# A nanobody interface with a spirochaete superoxide dismutase

The target was superoxide dismutase from Spirochaetes bacterium GWF1_51_8.

Target sequence, possibly a single domain: MKILAISKLLPGVELERLQPFFKSEAEHAWRNYECGIFRELYMIGDRRGAVIILECSDTEEAKAIMGELPLVKEKLIDFDYIPLTPFIPFTSLFGK

Starting nanobody, numbered sequentially along its chain: EVQLVESGGGLVQAGGSLRLSCVASGIPFEISGHAWYRQPPGNERDWVATIPFDSEFYADSVKGRFTVSRDNAKNTLYLQMNSLEPEDTATYYCWDHKHQIWGQGTLVTVSS

Modelled complex:
Amino acid sequence: MKILAISKLLPGVELERLQPFFKSEAEHAWRNYECGIFRELYMIGDRRGAVIILECSDTEEAKAIMGELPLVKEKLIDFDYIPLTPFIPFTSLFGK
Amino acid sequence: EVQLVESGGGLVQAGGSLRLSCVASGIPFEISGHAWYRQPPGNERDWVATIPFDSEFYADSVKGRFTVSRDNAKNTLYLQMNSLEPEDTATYYCWDHKHQIWGQGTLVTVSS
């Protein structure tokens, strides 16, 4: 199953607090991308934050994996999780 | 061609132990993340454990009883299952994250 994870800064956290962790965060993100758990990664184009598409079974698995990211461990960011399903309306094109 | 083959399932009494194996072929094993899932009879598939590279993650229902590990030289993923309970009865599947493929599954039956 695909899960959409949307990052958010925790309340009261200034962006400068994240700078010491940017490289280690990128290293963890790269490893998860390379091994196939992070399928797609984007920066949000009109506001601060990132979007990650995970391949995992549910939000329990997603939260466990994302909890090891340096920025999450340091309590600087968190994620909102949105489970995704296939685009069901397309099935109307192929069945009766 | 990527293929995953699970083995080590069987019938075991409650409180017992089993070790499951999943042998990968057709790709470099060590560059992919792997996971174990299980499907109890008549139920949805549940997450068991995930090993992306060096870290291990477990569902709450198996923490402290199950251990996921891998041997890159043998292209093999393992699941050590201890203190088995009847609720652990399921078909166990291994999963390759990078190629998004399933194994065929191995049945574990835990009798009371």

All structures and binding outcomes described here were computed, and none was measured.

## CDR1 and CDR2

The first step combined Ser32Asp and Gly33Glu in CDR1, and it greatly lowered predicted affinity. Ser32 had grazed target Cys35, while Gly33 had formed a backbone-to-backbone hydrogen bond with it. The variant could not be placed reliably. Crowding or repulsion from an acidic surface may have contributed, although the two mutations could not be separated.

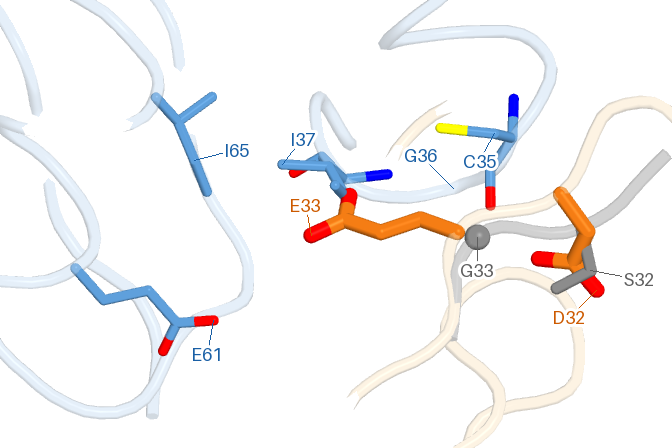
Ser32Asp and Gly33Glu overlaid on the earlier pose near target Cys35, Ile37 and Glu61, with old side chains gray, new ones orange and target residues blue. Throughout, dashed lines are the polar contacts of just the one model drawn; the discussion ignores those that don't recur across predictions.

Following Pro52Trp and Phe53Tyr in CDR2, the target was predicted to be bound far worse than by the parent sequence, the best design so far. Pro52 had rested against target Ile37, and Phe53 against Arg31. No dependable pose emerged, and the bulky tryptophan was the more obvious suspect.

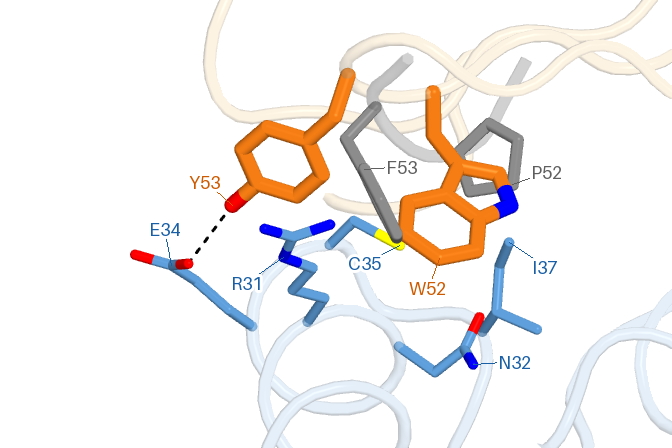
Pro52Trp and Phe53Tyr beside target Arg31, Cys35 and Ile37.

The computed outcome for Thr50Gly, relative to the parent sequence, was a large loss. Glycine removed the CDR2 hydroxyl available for the hydrogen bond to target Glu61, and the binding mode became uncertain.

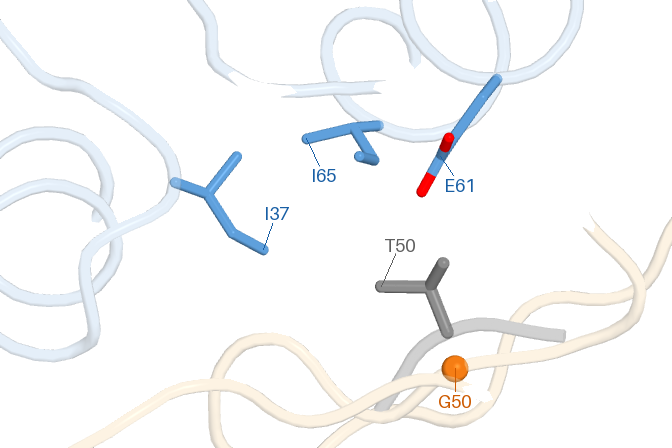
Thr50Gly overlaid on the earlier pose near target Ile37, Glu61 and Ile65.

Thr50Phe also seemed to hurt predicted binding badly, leaving no credible complex. Since both removing and enlarging the side chain were costly, the position probably needed a compact hydrogen-bonding partner for target Glu61.

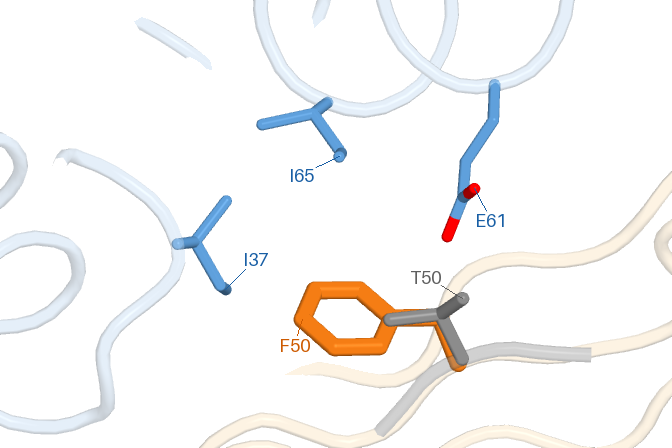
Thr50Phe among target Ile37, Glu61 and Ile65.

Ile31Asp in CDR1, together with Phe57Tyr in CDR2, lowered predicted affinity. Ile31 had only brushed target Glu34 and Cys35, whereas Phe57 had lain along a target helix at Ala64, Ile65 and Glu68. With the pose unresolved, either the added charge or the added hydroxyl could have been responsible.

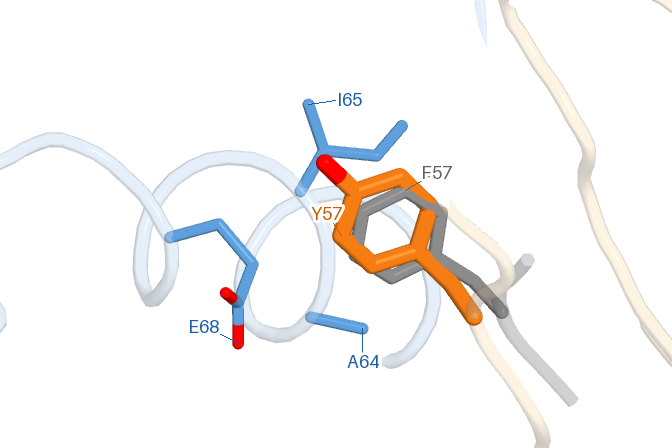
Phe57Tyr beside target Ala64, Ile65 and Glu68.

After Ala59Tyr, the target was expected to be bound less well. This CDR2 alanine had made marginal contact with target Glu60, and the variant had no trustworthy placement, perhaps because there was little room for a ring.

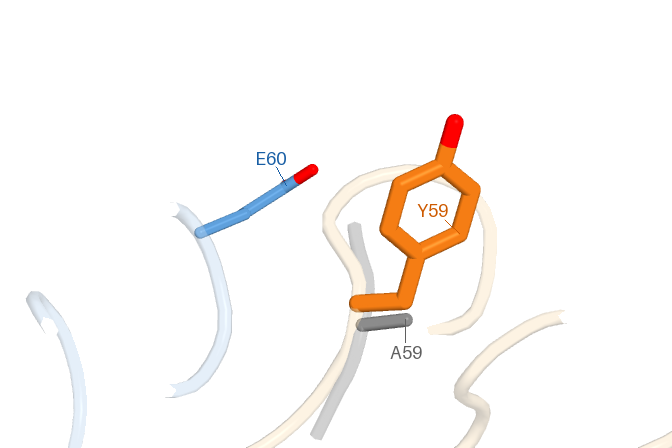
Ala59Tyr near target Glu60.

For Gly33Asn, the modelled result was a large loss, again without a settled pose. This single mutation suggested that even a neutral, medium-sized side chain obstructed the close backbone approach to target Cys35.

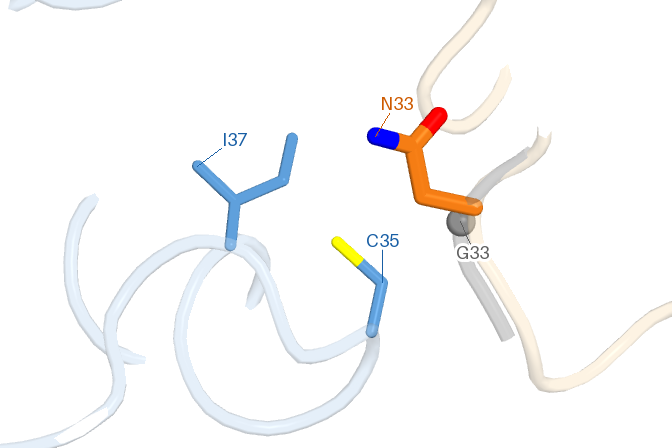
Gly33Asn beside target Cys35 and Ile37.

Ile31Leu with Pro52Ala seemed to do little to predicted binding, and neither was retained. Leu31 skimmed target Glu34 and Cys35 as isoleucine had. Ala52 exchanged the proline's packing against Ile37 for light contact with Cys35 and Ile37, so that packing appeared dispensable.

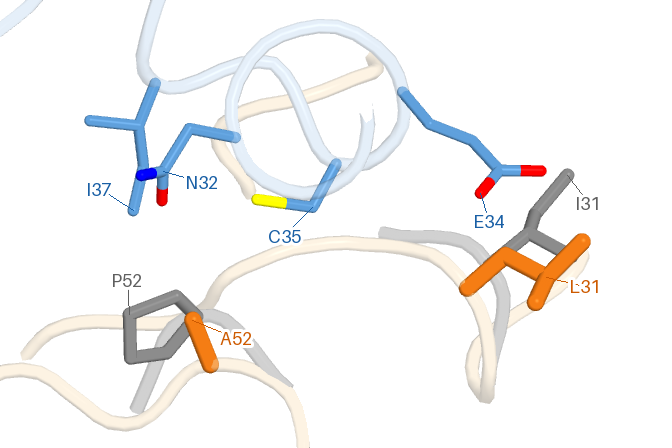
Ile31Leu and Pro52Ala near target Glu34, Cys35 and Ile37.

## The CDRs around target Cys35, Glu55 and Glu61

Pro52Leu and the CDR3 mutation Lys98Asp together sharply reduced predicted affinity. Lys98 had hydrogen-bonded to the backbone of target Glu34 and Cys35, at the end of a helix, where a negative charge is generally unfavorable. Leucine might equally have crowded target Ile37, and no reliable structure was available to decide.

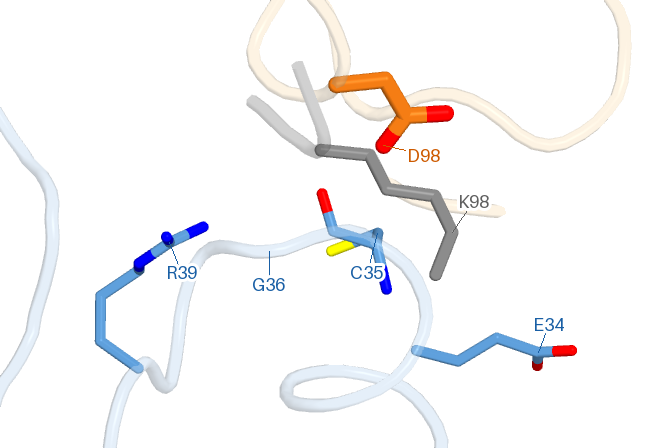
Lys98Asp near target Glu34, Cys35, Gly36 and Arg39.

Following Ser32Thr and Thr50Met, binding was predicted to be much weaker, and the pose was undetermined. Ser32 had scarcely met target Cys35, while methionine could not reproduce the threonine's hydrogen bond to Glu61. The result matched the earlier mutations at position 50, without excluding an effect of Thr32.

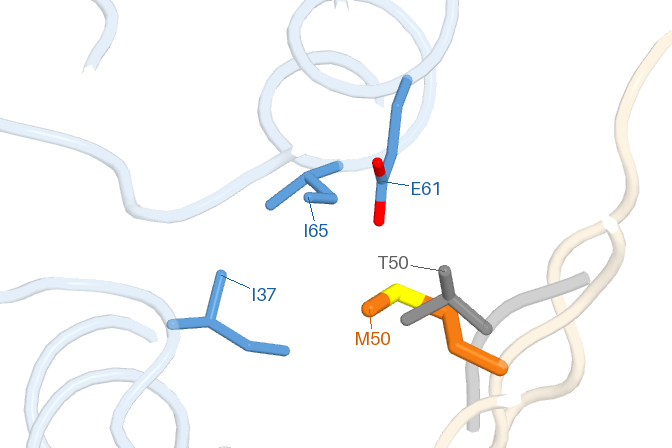
Thr50Met among target Ile37, Glu61 and Ile65.

The computed outcome for Phe53Tyr with Gln100Lys was a gain, and both entered the parent sequence. Tyr53 kept the packing against target Arg31, which pointed to Trp52 as the earlier problem. In CDR3, Lys100 traded the glutamine's hydrogen bonds to target Arg39 and Glu55 for a salt bridge with Glu55, while still lying against Arg39 and approaching the likewise positive Lys2. Binder Tyr37 also gained packing against target Glu61. The salt bridge was a plausible cause, but neither mutation was tested alone.

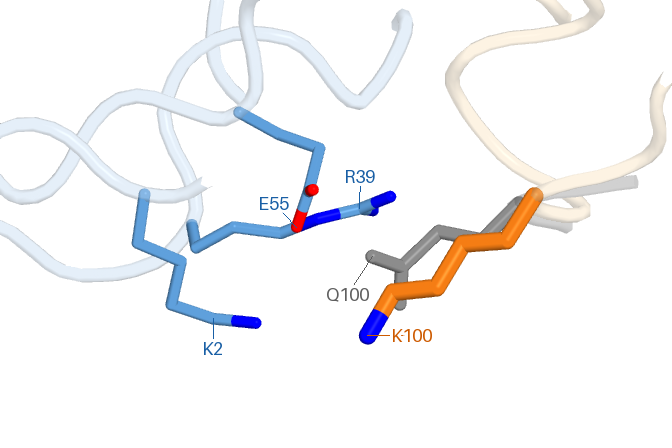
Gln100Lys beside target Lys2, Arg39 and Glu55.

Ile31Lys with Phe57Tyr seemed to hurt predicted binding. Both residues kept their predecessors' contacts, Lys31 lightly with target Glu34 and Cys35, and Tyr57 with Ala64, Ile65 and Glu68. Binder Tyr37 lost its packing against target Glu61, but the contacts explained little else. Tyr57 had now accompanied two losses, always with a charge at position 31.

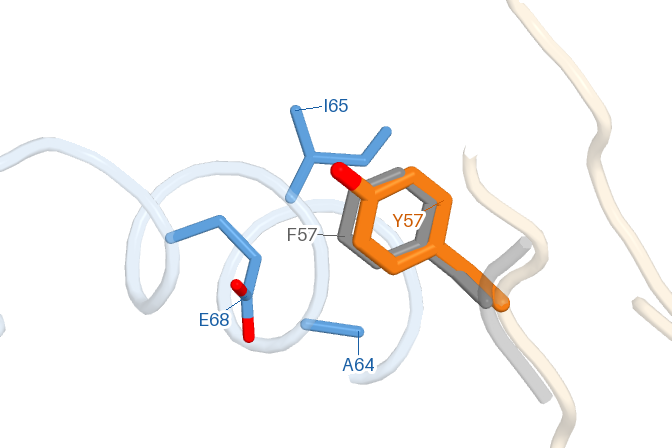
Phe57Tyr against target Ala64, Ile65 and Glu68.

Phe57Trp and His97Trp lowered predicted affinity severely, and no convincing complex formed in the model. His97, in CDR3, had packed against target Ile37 and made hydrogen bonds involving Arg39 and the backbone of Glu55. An indole may have been too large there, or on the target helix beneath position 57.

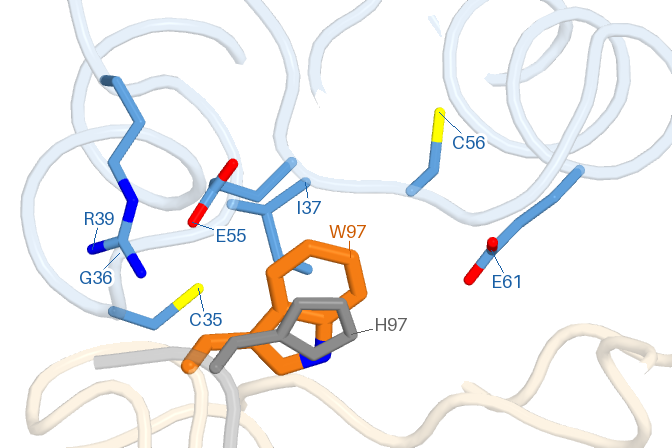
His97Trp near target Ile37, Arg39, Glu55 and Glu61.

After Gly33Ala and His97Lys, the target was predicted to be bound far better, and both were carried forward. Ala33 preserved the backbone bond to target Cys35 and added packing against Cys35 and Ile37. Lys97 retained the histidine's contacts, packed against target Glu55 and formed a salt bridge with Glu61, as suited a long, flexible cation between two acids. Binder Lys98 gained contacts with target Cys35, Gly36 and Arg39, although Lys100 lost its salt bridge. This step alone could not apportion the credit.

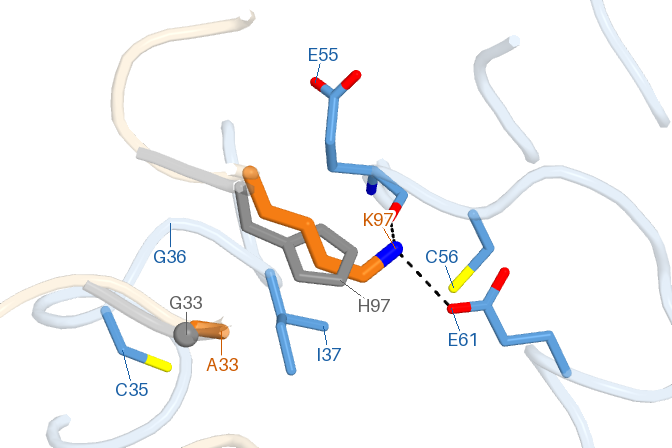
Gly33Ala and His97Lys among target Cys35, Ile37, Glu55 and Glu61.

## CDR3, the framework and neighboring loops

The modelled outcome for Trp95Glu was a gain, and it joined the parent sequence. The CDR3 tryptophan had by then only grazed target Glu55, and the glutamate sat near the like charges of Glu55 and Glu61, so its own contacts did not explain the result. In the framework, Tyr37 gained backbone-directed hydrogen bonds to target Ser57 and Asp58 and packed against Asp58, while Trp47 lost its hydrogen bond to Glu61. Removing the indole may have let the framework settle closer.

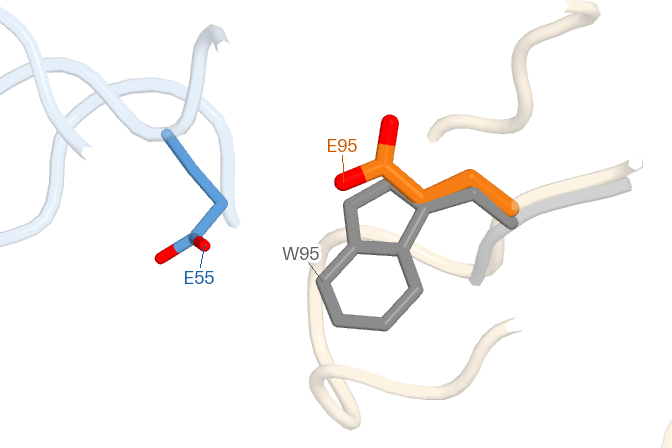
Trp95Glu near target Glu55.

Phe29Leu with Pro52Ala seemed to leave predicted binding about the same and was not kept. CDR1 position 29 made no persistent target contact with either residue, and Ala52 again just reached target Cys35 and Ile37. New contacts from Tyr53 to target Arg31 and from Lys100 to Glu55 may have offset those lost from binder Tyr37, Lys97 and Lys98.

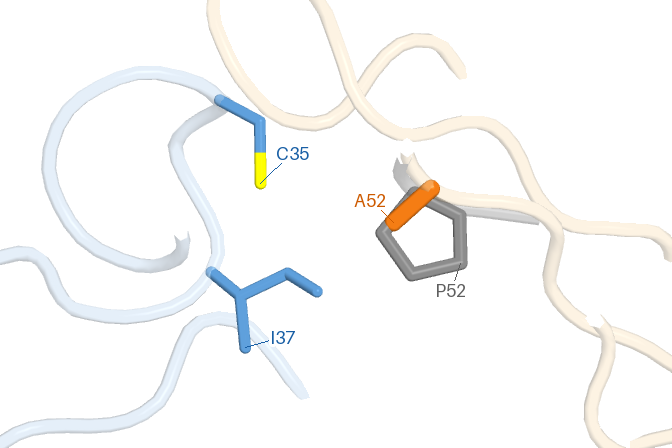
Pro52Ala beside target Cys35 and Ile37.

Ala59Tyr combined with Lys97His greatly lowered predicted affinity and left the pose in doubt. The shorter, mostly neutral histidine was unlikely to sustain the salt bridge with target Glu61. However, Tyr59 had already been unfavorable alone, so the reversion could not take all the blame.

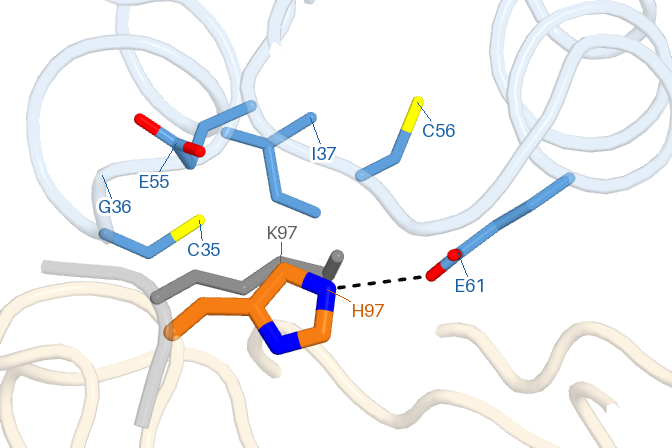
Lys97His among target Ile37, Glu55 and Glu61.

Following Ala33Gly, the target was expected to be bound about as well as by the parent sequence, which kept its alanine. The backbone bond to target Cys35 survived, while packing against Cys35 and Ile37 disappeared. The methyl group therefore seemed to add little, implicating Lys97 in the earlier large gain.

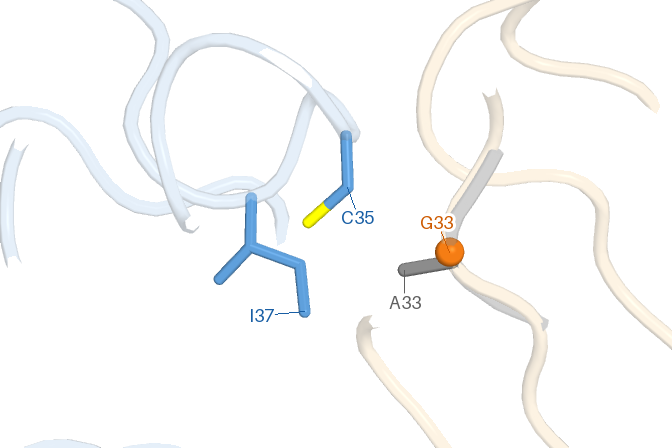
Ala33Gly beside target Cys35 and Ile37.

## The interface as a whole

The best design carried Gly33Ala, Phe53Tyr, Trp95Glu, His97Lys and Gln100Lys. It had a confidently modelled interface and was predicted to bind far better than the starting nanobody.

Final sequence: EVQLVESGGGLVQAGGSLRLSCVASGIPFEISAHAWYRQPPGNERDWVATIPYDSEFYADSVKGRFTVSRDNAKNTLYLQMNSLEPEDTATYYCEDKKHKIWGQGTLVTVSS

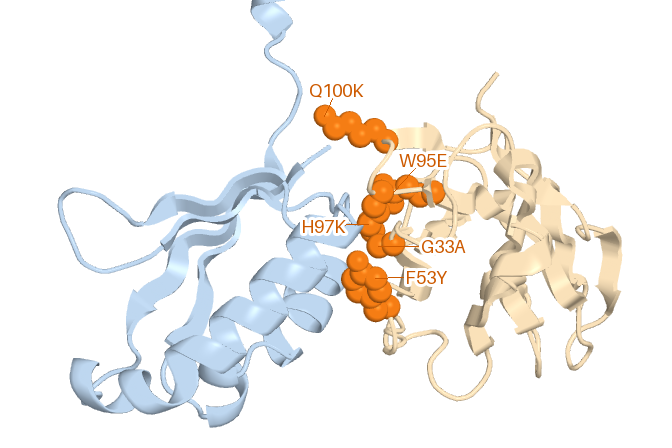
The whole final complex, with the target pale blue, the binder pale orange and side chains that differ from the start as orange spheres.

The predictions favored a binder organized around target Glu61, with threonine at position 50 and Tyr37 supplying hydrogen bonds and lysine at 97 supplying a salt bridge. At target Cys35, they favored glycine or alanine at binder position 33, with Lys98 alongside. Aromatic binder residues covered the helices, Tyr53 at target Arg31 and Trp47 and Phe57 around Ala64, although their individual contributions were not isolated. Glutamate was preferred to tryptophan at binder position 95 despite its acidic neighbors, and Lys100 was favored only in combination with Tyr53.

The predictions argued against replacing binder Thr50, enlarging position 33 beyond alanine, or placing tyrosine at 59. On weaker evidence from paired mutations, they also disfavored large residues at 52, tyrosine or tryptophan at 57, tryptophan at 97 and aspartate at 98.